Substitutions in a nanobody against Proteus shikimate kinase 1

Target, shikimate kinase 1 from Proteus: MENIVYLIGPRGAGKTTVGKALSLSLNHEFIDTDYWITNKYQQTISSMVENKGWDFFRKIESEALIQVSQPNRVISTGGGMILADNNRAYMKSKGVTIYLQASLETLVSRLSDDPNVAQRPSLTGQTLLSEIQSVLTEREALYLQCSDIIVDAGLSISEIIKTILTKLPK

Starting nanobody, numbered sequentially along the chain: QVQLQESGGGLVQAGGSLRLSCAASGSISNIIARTWYRQAPGKQREWVATMFSSGLTLYASSVEGRFTLSRDNAKNTVYLQMNSLKPEDTAVYYCNLLRRLTDYWGQGTQVTVSS

Predicted starting complex, target first:
């Protein structure tokens, strides 16, 4: 067993914040796949999608998943990582997947208050509320299907970490 | 229990070609992916290429266009065709077979590319 933890969930669920805290508790390395991609390619995701399309970005995302999946890591994945069947099978085979589940209200509140929200590409060109609702409607079943552990993202960071540490296999 | 046997490594001049094989034996149901990694002396293991059971292939950027995965399901074998080899491709090449909750590793085969 390679002791890999994957965090899955929509934008605004707190994957990066929880992931960093969890990695410190496990004495593991923290990787964010979106950051890893933007750093490797020296481009934003928005730029990649605008220039080469979503199919290109999804290929790059799958390649990143394989490359970052090394022992003793906590890996925060992009919200769309679970869209590809091969990615879901890979994560469930390589490690433990944790779905940071948040209500629509929680996601809207967190993303409305985030000063970086305007700098990320709109997934559908809709209002923020509409976009989040559409993403949850489309993806919730896949997050649930892929998850080994589900944690309420509305809890405090310390309570989320306690819950995860209690539920992780030894 | 799965056992993997790599073969096909050797010494080749730059620009040359080799074909690596990874034969699997034992209990080989429920395969998720077959992967090649490589490791040069003093360096970390590097991902090279993956074939998912669906048939989807992905390649590291350093080898894309030069290396090709294929498989023979009757022999439970995957192949890595390596063309236009460079001295930077010199490494021990390991195959990996990912099954649900378990993966298996071959012993490795040496590839040496001389200039």
């Amino acid at each position: 067993m390679e002791n890999i933890v994957y965090l899955i969930g929509p934008r605004g669920a707190g994957k990066t914040t929880v992931g960093k805290a969890l990695s410190l508790s496990l004495n593991h390395e923290f990787i964010d796949t979106d950051y890893w991609i933007t750093n490797k390619y020296q481009q934003t995701i928005s730029s990649m999608v605008e220039n080469k399309g979503w199919d290109f970005f999804r290929k790059i995302e799958s390649e990143a998943l394989i490359q970052v999946s090394q022992p003793n890591r906590v890996i925060s994945t992009g919200g769309g990582m679970i869209l590809a069947d091969n990615n879901r099978a890979y994560m469930k085979s390589k490690g433990v997947t944790i779905y940071l589940q948040a209500s629509l209200e929680t996601l809207v509140s967190r993303l409305s208050d985030d000063p970086n929200v305007a700098q990320r590409p709109s997934l559908t060109g809709q209002t923020l509320l509409s976009e989040i609702q559409s993403v949850l409607t489309e993806r919730e079943a896949l997050y649930l299907q892929c998850s080994d552990i589900i944690v309420d993202a509305g809890l405090s960071i310390s309570e989320i970490i306690k819950t995860i540490l209690t539920k992780l296999p030894k | 229990q799965v056992q993997l046997q790599e073969s096909g490594g050797g010494l080749v001049q730059a620009g040359g070609s080799l074909r690596l094989s990874c034969a699997a034996s034992g209990s080989i149901s429920n395969i998720i992916a077959r992967t090649w990694y490589r490791q040069a002396p003093g360096k970390q293991r590097e991902w090279v290429a993956t074939m998912f059971s669906s048939g989807l292939t992905l390649y590291a950027s350093s080898v894309e266009g030069r290396f090709t995965l294929s498989r023979d399901n009757a022999k439970n074998t995957v192949y890595l065709q390596m063309n236009s080899l460079k001295p930077e491709d010199t490494a021990v090449y390991y195959c990996n077979l990912l099954r649900r909750l378990t993966d298996y590793w071959g012993q490795g085969t040496q590839v040496t590319v001389s200039s």

All structures and changes in binding reported here were predicted by computation, not measured.

1. The p.Leu101Gln variant was predicted to bind about as well as the parent sequence (the best design so far, here the starting one). Leu101, in the binder's CDR3, had only grazed target Lys92 and Ser93. Glutamine hydrogen-bonded to the backbone of both, but such bonds may do little more than replace those made with water. The substitution was not kept.

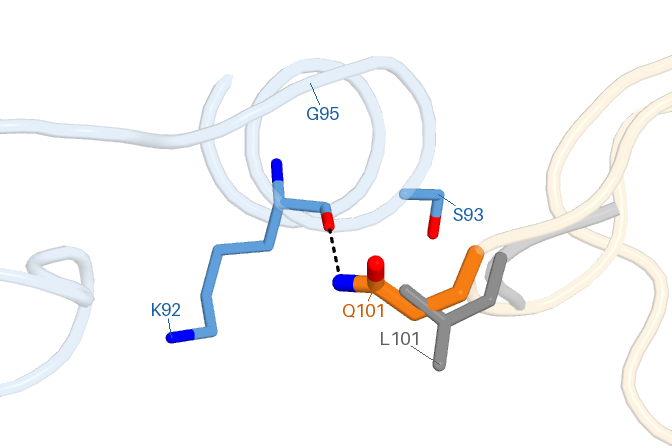
Close-up of p.Leu101Gln near target Lys92, Ser93 and Gly95, with the old side chain gray, the new one orange and target residues blue. Dashes in these pictures mark polar contacts in a single prediction; some don't hold up in repeat predictions, and the text doesn't count them.

2. The binder bearing p.Leu58Phe/p.Arg100Gly was predicted to stick far worse than the parent sequence. Leu58 in CDR2 had rested against target Ser62 and Glu63, while Arg100 in CDR3 had brushed target Ser93. The mutant could not be placed reliably on the target, so no new contacts explained the loss, and neither substitution could be singled out. Both were dropped.

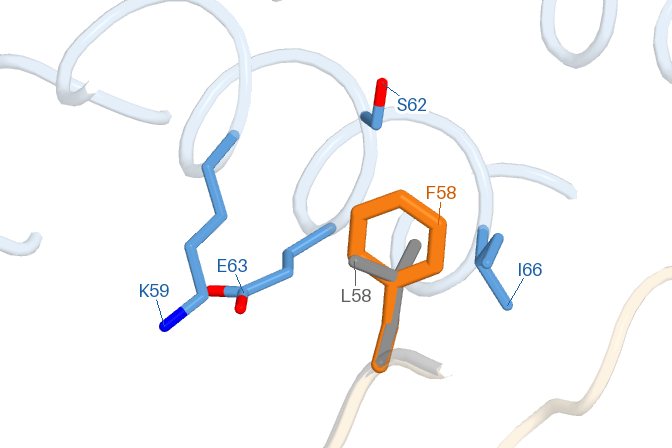
p.Leu58Phe laid onto the earlier design's pose, with target Lys59, Ser62, Glu63 and Ile66.

3. Modeling suggested that p.Thr50Val greatly loosened binding, and it was rejected. Thr50 in CDR2 had sat against target Ile66, and the mutant gave no trustworthy complex. Valine has nearly the same shape and might seem a better partner for isoleucine, so the hydroxyl may have mattered, perhaps to the binder's own structure. The contacts did not show why.

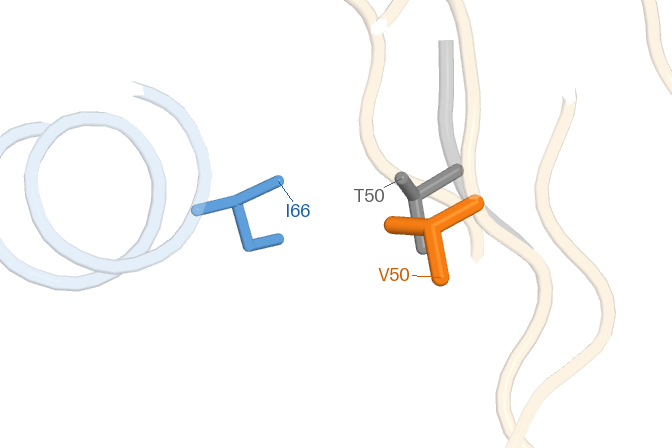
p.Thr50Val beside target Ile66.

4. The predicted outcome for p.Tyr59Arg/p.Arg100Ser was a large loss against the parent sequence, which stayed in place. Binder Tyr59 (CDR2) and Arg100 had made only glancing contact with target Glu63 and Ser93, respectively. An arginine near a glutamate looked plausible, but no dependable pose emerged, and such light contacts could not account for the drop.

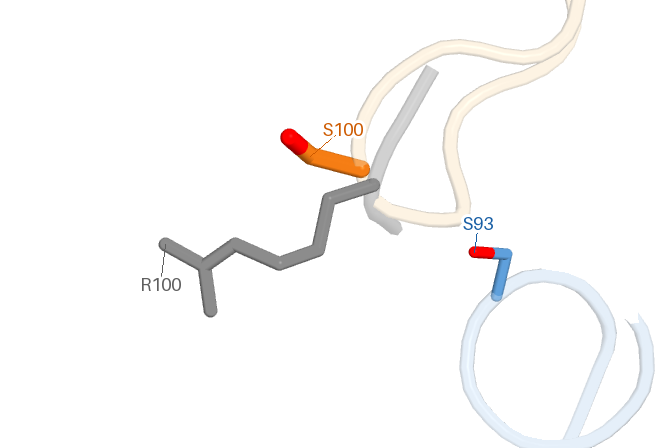
p.Arg100Ser laid onto the earlier design's pose, with target Ser93.

5. Here p.Leu56Ile/p.Leu58Phe raised predicted binding, and the mutant became the parent sequence. In CDR2, Ile56 skimmed target Asn86 just as leucine had. Phe58 kept the contacts with target Ser62 and Glu63 and extended along that helix to Lys59 and Ile66, although binder Ser54 lost its hydrogen bond to target Asn86. The ring's broader coverage might have helped, but the pair did not isolate it.

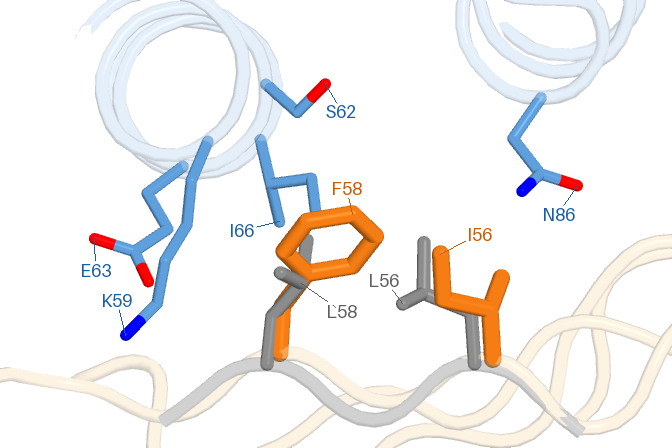
p.Leu56Ile/p.Leu58Phe with target Lys59, Ser62, Glu63, Ile66 and Asn86.

6. The p.Ile56Thr variant was a stronger predicted binder than the parent sequence and replaced it. Threonine, like isoleucine, only grazed target Asn86, so the contacts did not explain the gain. A small polar side chain may simply have been more comfortable than a hydrocarbon at the edge of the interface.

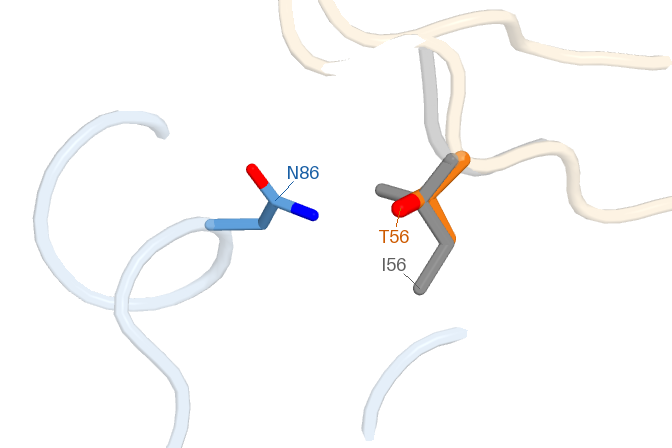
p.Ile56Thr beside target Asn86.

7. The binder bearing p.Leu101Lys was predicted to stick far better than the parent sequence and was carried forward. Where leucine had hardly reached the target, lysine formed a salt bridge with target Asp148, lay against Met1, and hydrogen-bonded to the backbone of Lys92 and Gly95. Its own backbone bonded to that of target Ser93, and binder Arg100 no longer sat near the similarly charged target Lys92. Since glutamine had made backbone bonds without benefit, lysine's reach and positive charge probably made the difference.

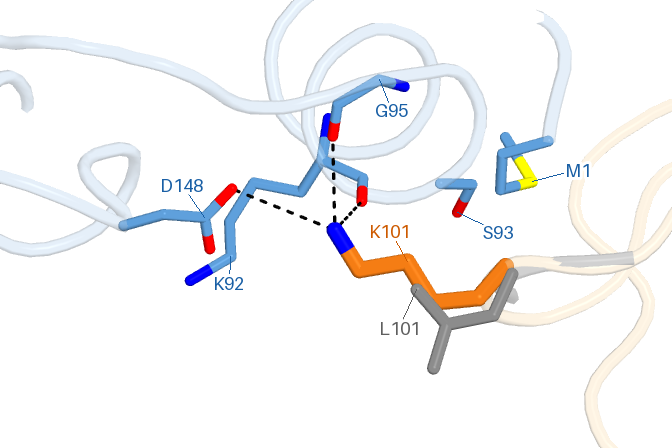
p.Leu101Lys with target Met1, Lys92, Ser93, Gly95 and Asp148.

8. The modeled complex suggested that p.Tyr59Phe/p.Lys101Phe sharply loosened binding, so the parent sequence stood. Binder Phe59 brushed target Glu63 as tyrosine had. Phe101, however, gave up the lysine's salt bridge and hydrogen bonds for slight contact with target Lys92 and Ser93. The bond from binder Ser54 to target Asn86, which had returned in the parent sequence, also disappeared. Losing the lysine was the likeliest cause, though Phe59 was not tested alone.

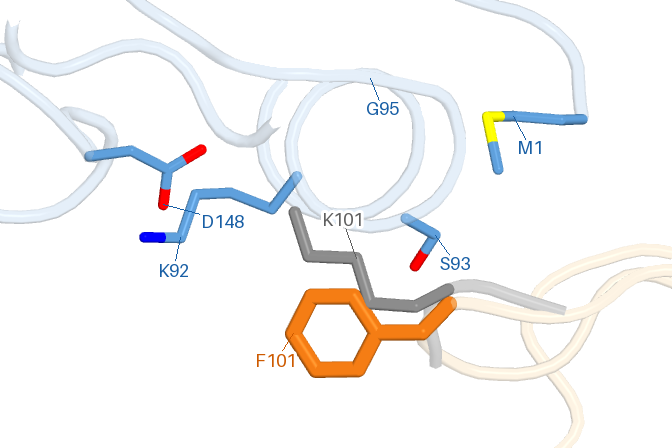
p.Lys101Phe with target Met1, Lys92, Ser93, Gly95 and Asp148.

9. The computed outcome for p.Ser54Asn was a wash, and serine stayed. Both side chains at this CDR2 position hydrogen-bonded to target Asn86, suggesting that either small polar residue could do the job.

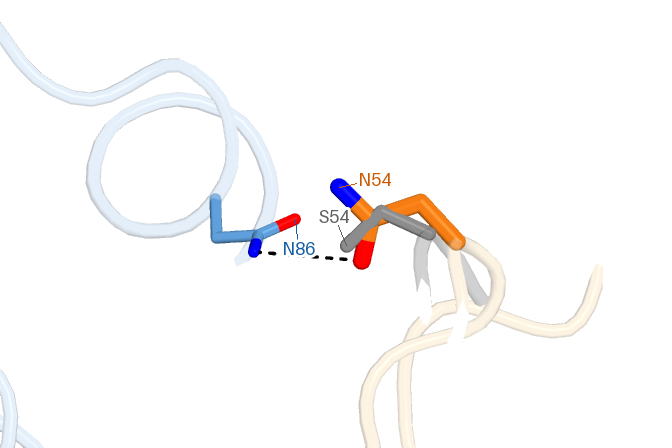
p.Ser54Asn beside target Asn86.

10. Here p.Phe52Trp/p.Leu98Arg lowered predicted binding a great deal and was discarded. Phe52 in CDR2 had nestled against target Ile66, Asn86 and Tyr90, and Leu98 in CDR3 against target Tyr90, Ser93 and Lys94. The mutant had no credible placement. Tryptophan may have been too bulky, or arginine may have put an unwelcome charge into a nonpolar contact beside target Lys94.

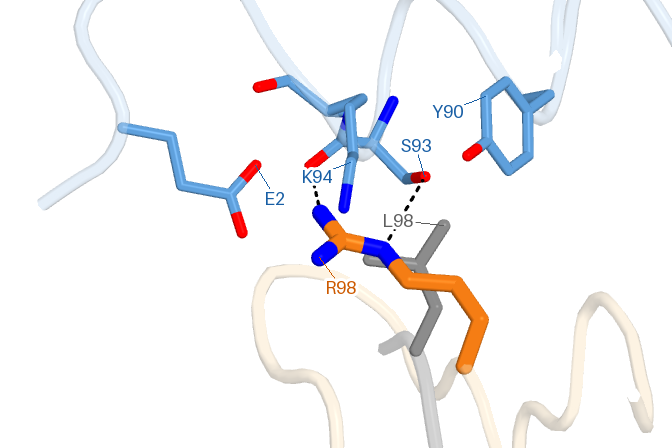
p.Leu98Arg with target Glu2, Tyr90, Ser93 and Lys94.

11. The p.Ile32Val/p.Arg100Gly variant was a stronger predicted binder and became the parent sequence. Val32 in CDR1 kept the contact with target Ala89 and added Ser93. Binder Gly100 made a backbone hydrogen bond to target Ser93, while binder Lys101 lost its own. Smaller residues may have let the loops settle closer to the helix, though neither substitution was isolated. Gly100 and Phe58 had fared badly together in mutant 2, so their effect apparently depended on the surrounding sequence.

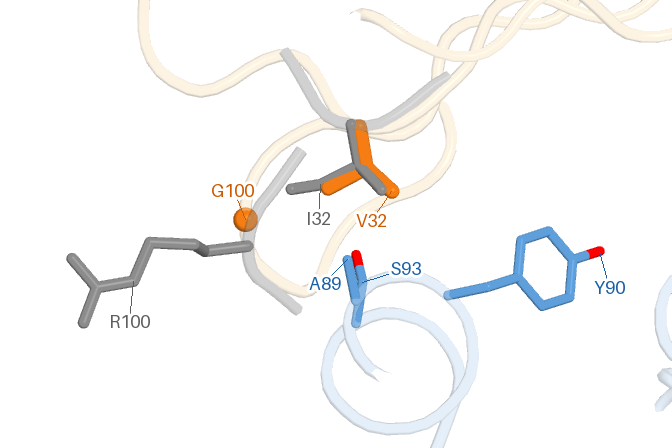
p.Ile32Val/p.Arg100Gly with target Ala89, Tyr90 and Ser93.

12. The binder bearing p.Val32Leu/p.Gly100Asn was predicted to stick worse than the parent sequence and was not kept. Binder Leu32 retained target Ala89 but lost Ser93, and Asn100 merely brushed target Ser93 instead of bonding to it. Binder Ser54 also let go of target Asn86. New hydrogen bonds from binder Ser61 to target Lys40 and from the binder's Lys101 backbone to target Ser93 did not compensate, consistent with a preference for small residues here.

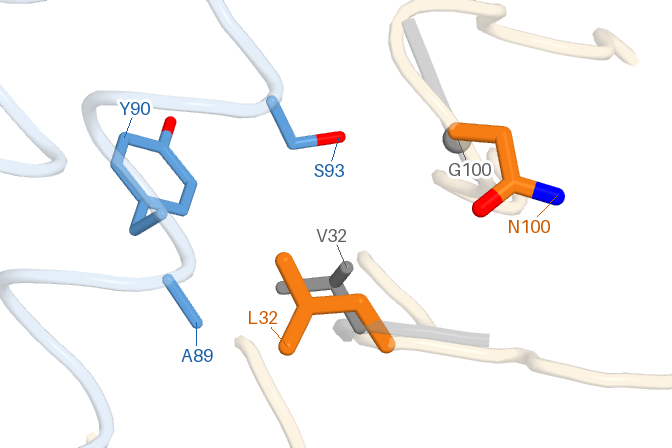
p.Val32Leu/p.Gly100Asn with target Ala89, Tyr90 and Ser93.

13. Modeling suggested that p.Phe52Leu/p.Leu98Ile greatly loosened binding, leaving the parent sequence unchanged. Both binder residues had lain against target Tyr90, and their replacements yielded no reliable complex. Although both stayed hydrophobic, one lost an aromatic ring and the other moved its branch point toward the backbone. Shape therefore seemed to matter at one or both positions.

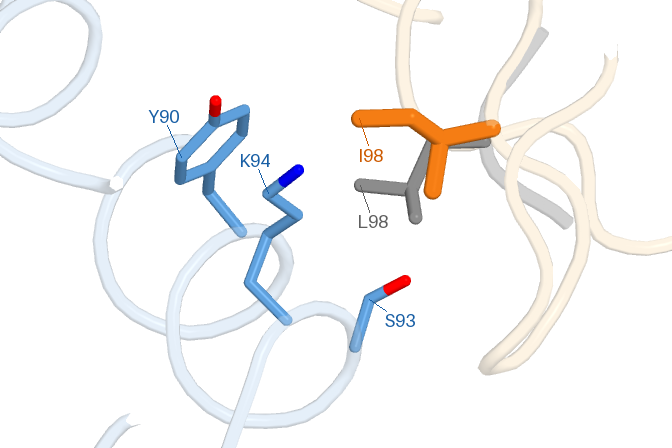
p.Leu98Ile with target Tyr90, Ser93 and Lys94.

14. The predicted outcome for p.Ser54Tyr/p.Gly100Leu was a large loss, and the pair was dropped. Binder Tyr54 gave up the bond to target Asn86 and found no lasting partner. Leu100 traded glycine's backbone bond for faint contact with target Lys92 and Ser93. Binder Val32 also lost target Ser93, though binder Lys101 regained its backbone bond there. Added bulk at either position may have disrupted the close fit.

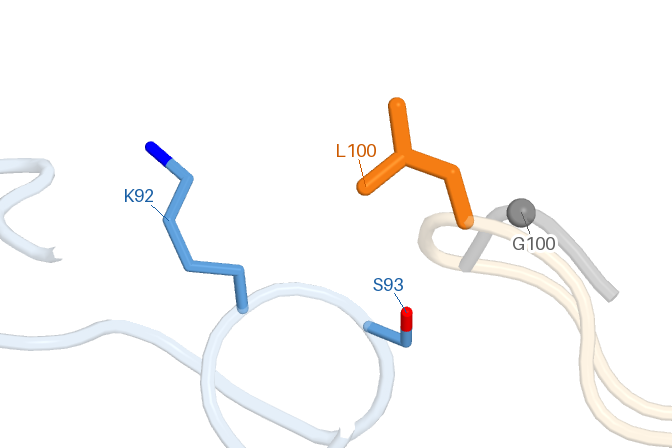
p.Gly100Leu with target Lys92 and Ser93.

15. Here p.Thr50Glu/p.Phe52Ile lowered predicted binding and was rejected. Both binder residues left target Ile66, and the nanobody took up a different pose, with Glu50 hydrogen-bonding to target Ser158 and the Ile157 backbone, and Ile52 against target Ile157. A charge beside a nonpolar patch, or loss of the ring, may have spoiled the original fit. The new bonds belonged to another arrangement and did not make up for it.

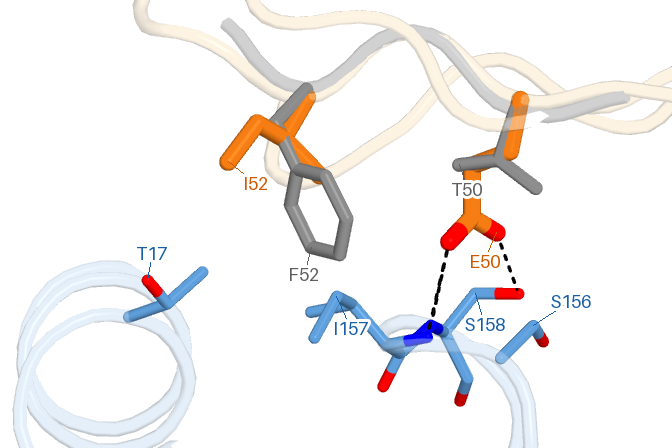
p.Thr50Glu/p.Phe52Ile with the old binder laid onto the new pose, showing target Thr17, Ser156, Ile157 and Ser158.

16. The p.Phe58Leu variant was about equal to the parent sequence in predicted binding, so phenylalanine stayed. Leucine kept target Ser62 and Glu63 but lost Lys59 and Ile66. Meanwhile, binder Thr56 gained a hydrogen bond to target Asn86, and binder Lys101 settled against target Ser93. The ring was thus dispensable in this background, a caution against crediting it alone for mutant 5.

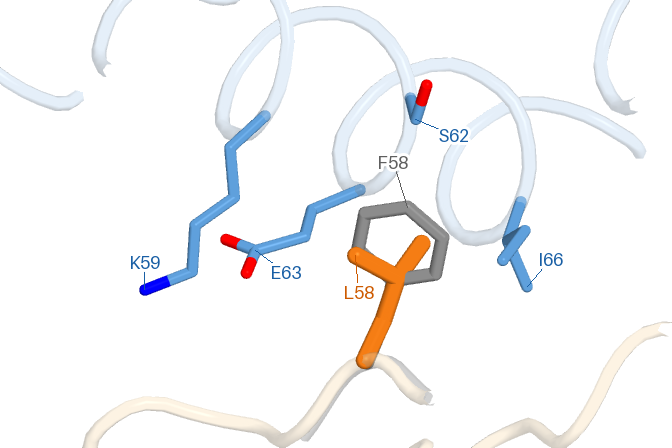
p.Phe58Leu with target Lys59, Ser62, Glu63 and Ile66.

The best design was mutant 11, carrying p.Ile32Val/p.Leu56Thr/p.Leu58Phe/p.Arg100Gly/p.Leu101Lys. It had a confidently modeled interface and was predicted to bind far better than the starting nanobody.

Final sequence: QVQLQESGGGLVQAGGSLRLSCAASGSISNIVARTWYRQAPGKQREWVATMFSSGTTFYASSVEGRFTLSRDNAKNTVYLQMNSLKPEDTAVYYCNLLRGKTDYWGQGTQVTVSS

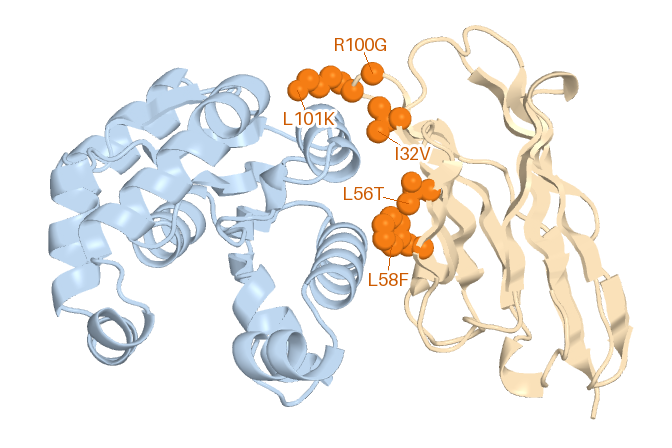
The whole final complex, with the target pale blue, the binder pale orange and side chains that differ from the start as orange spheres.

The predictions favored a closely fitted, largely nonpolar center over the target helices bearing Ile66 and Tyr90. The binder supplied this with Thr50, Phe52 and Leu98, flanked by framework Trp47 and either phenylalanine or leucine at 58. Every mutant that altered 50, 52 or 98 fared worse, even with conservative substitutions, although only position 50 was tested alone.

Around that center, the predictions favored small binder residues: serine or asparagine at 54 and threonine at 56 near target Asn86, and Val32 together with Gly100 near target Ala89 and Ser93. The clearest single gain came from a long, positive side chain, binder Lys101, reaching target Asp148 and the backbone of Lys92 and Gly95. Binder Glu64 and Asp103 formed salt bridges with target Lys59 and Lys94, but each also sat near a target glutamate, and neither was varied.

The changes to avoid, on these predictions, were reshaping or charging the center, adding bulk at binder positions 32, 54 and 100 (seen only in paired substitutions), and giving up the positive charge at 101.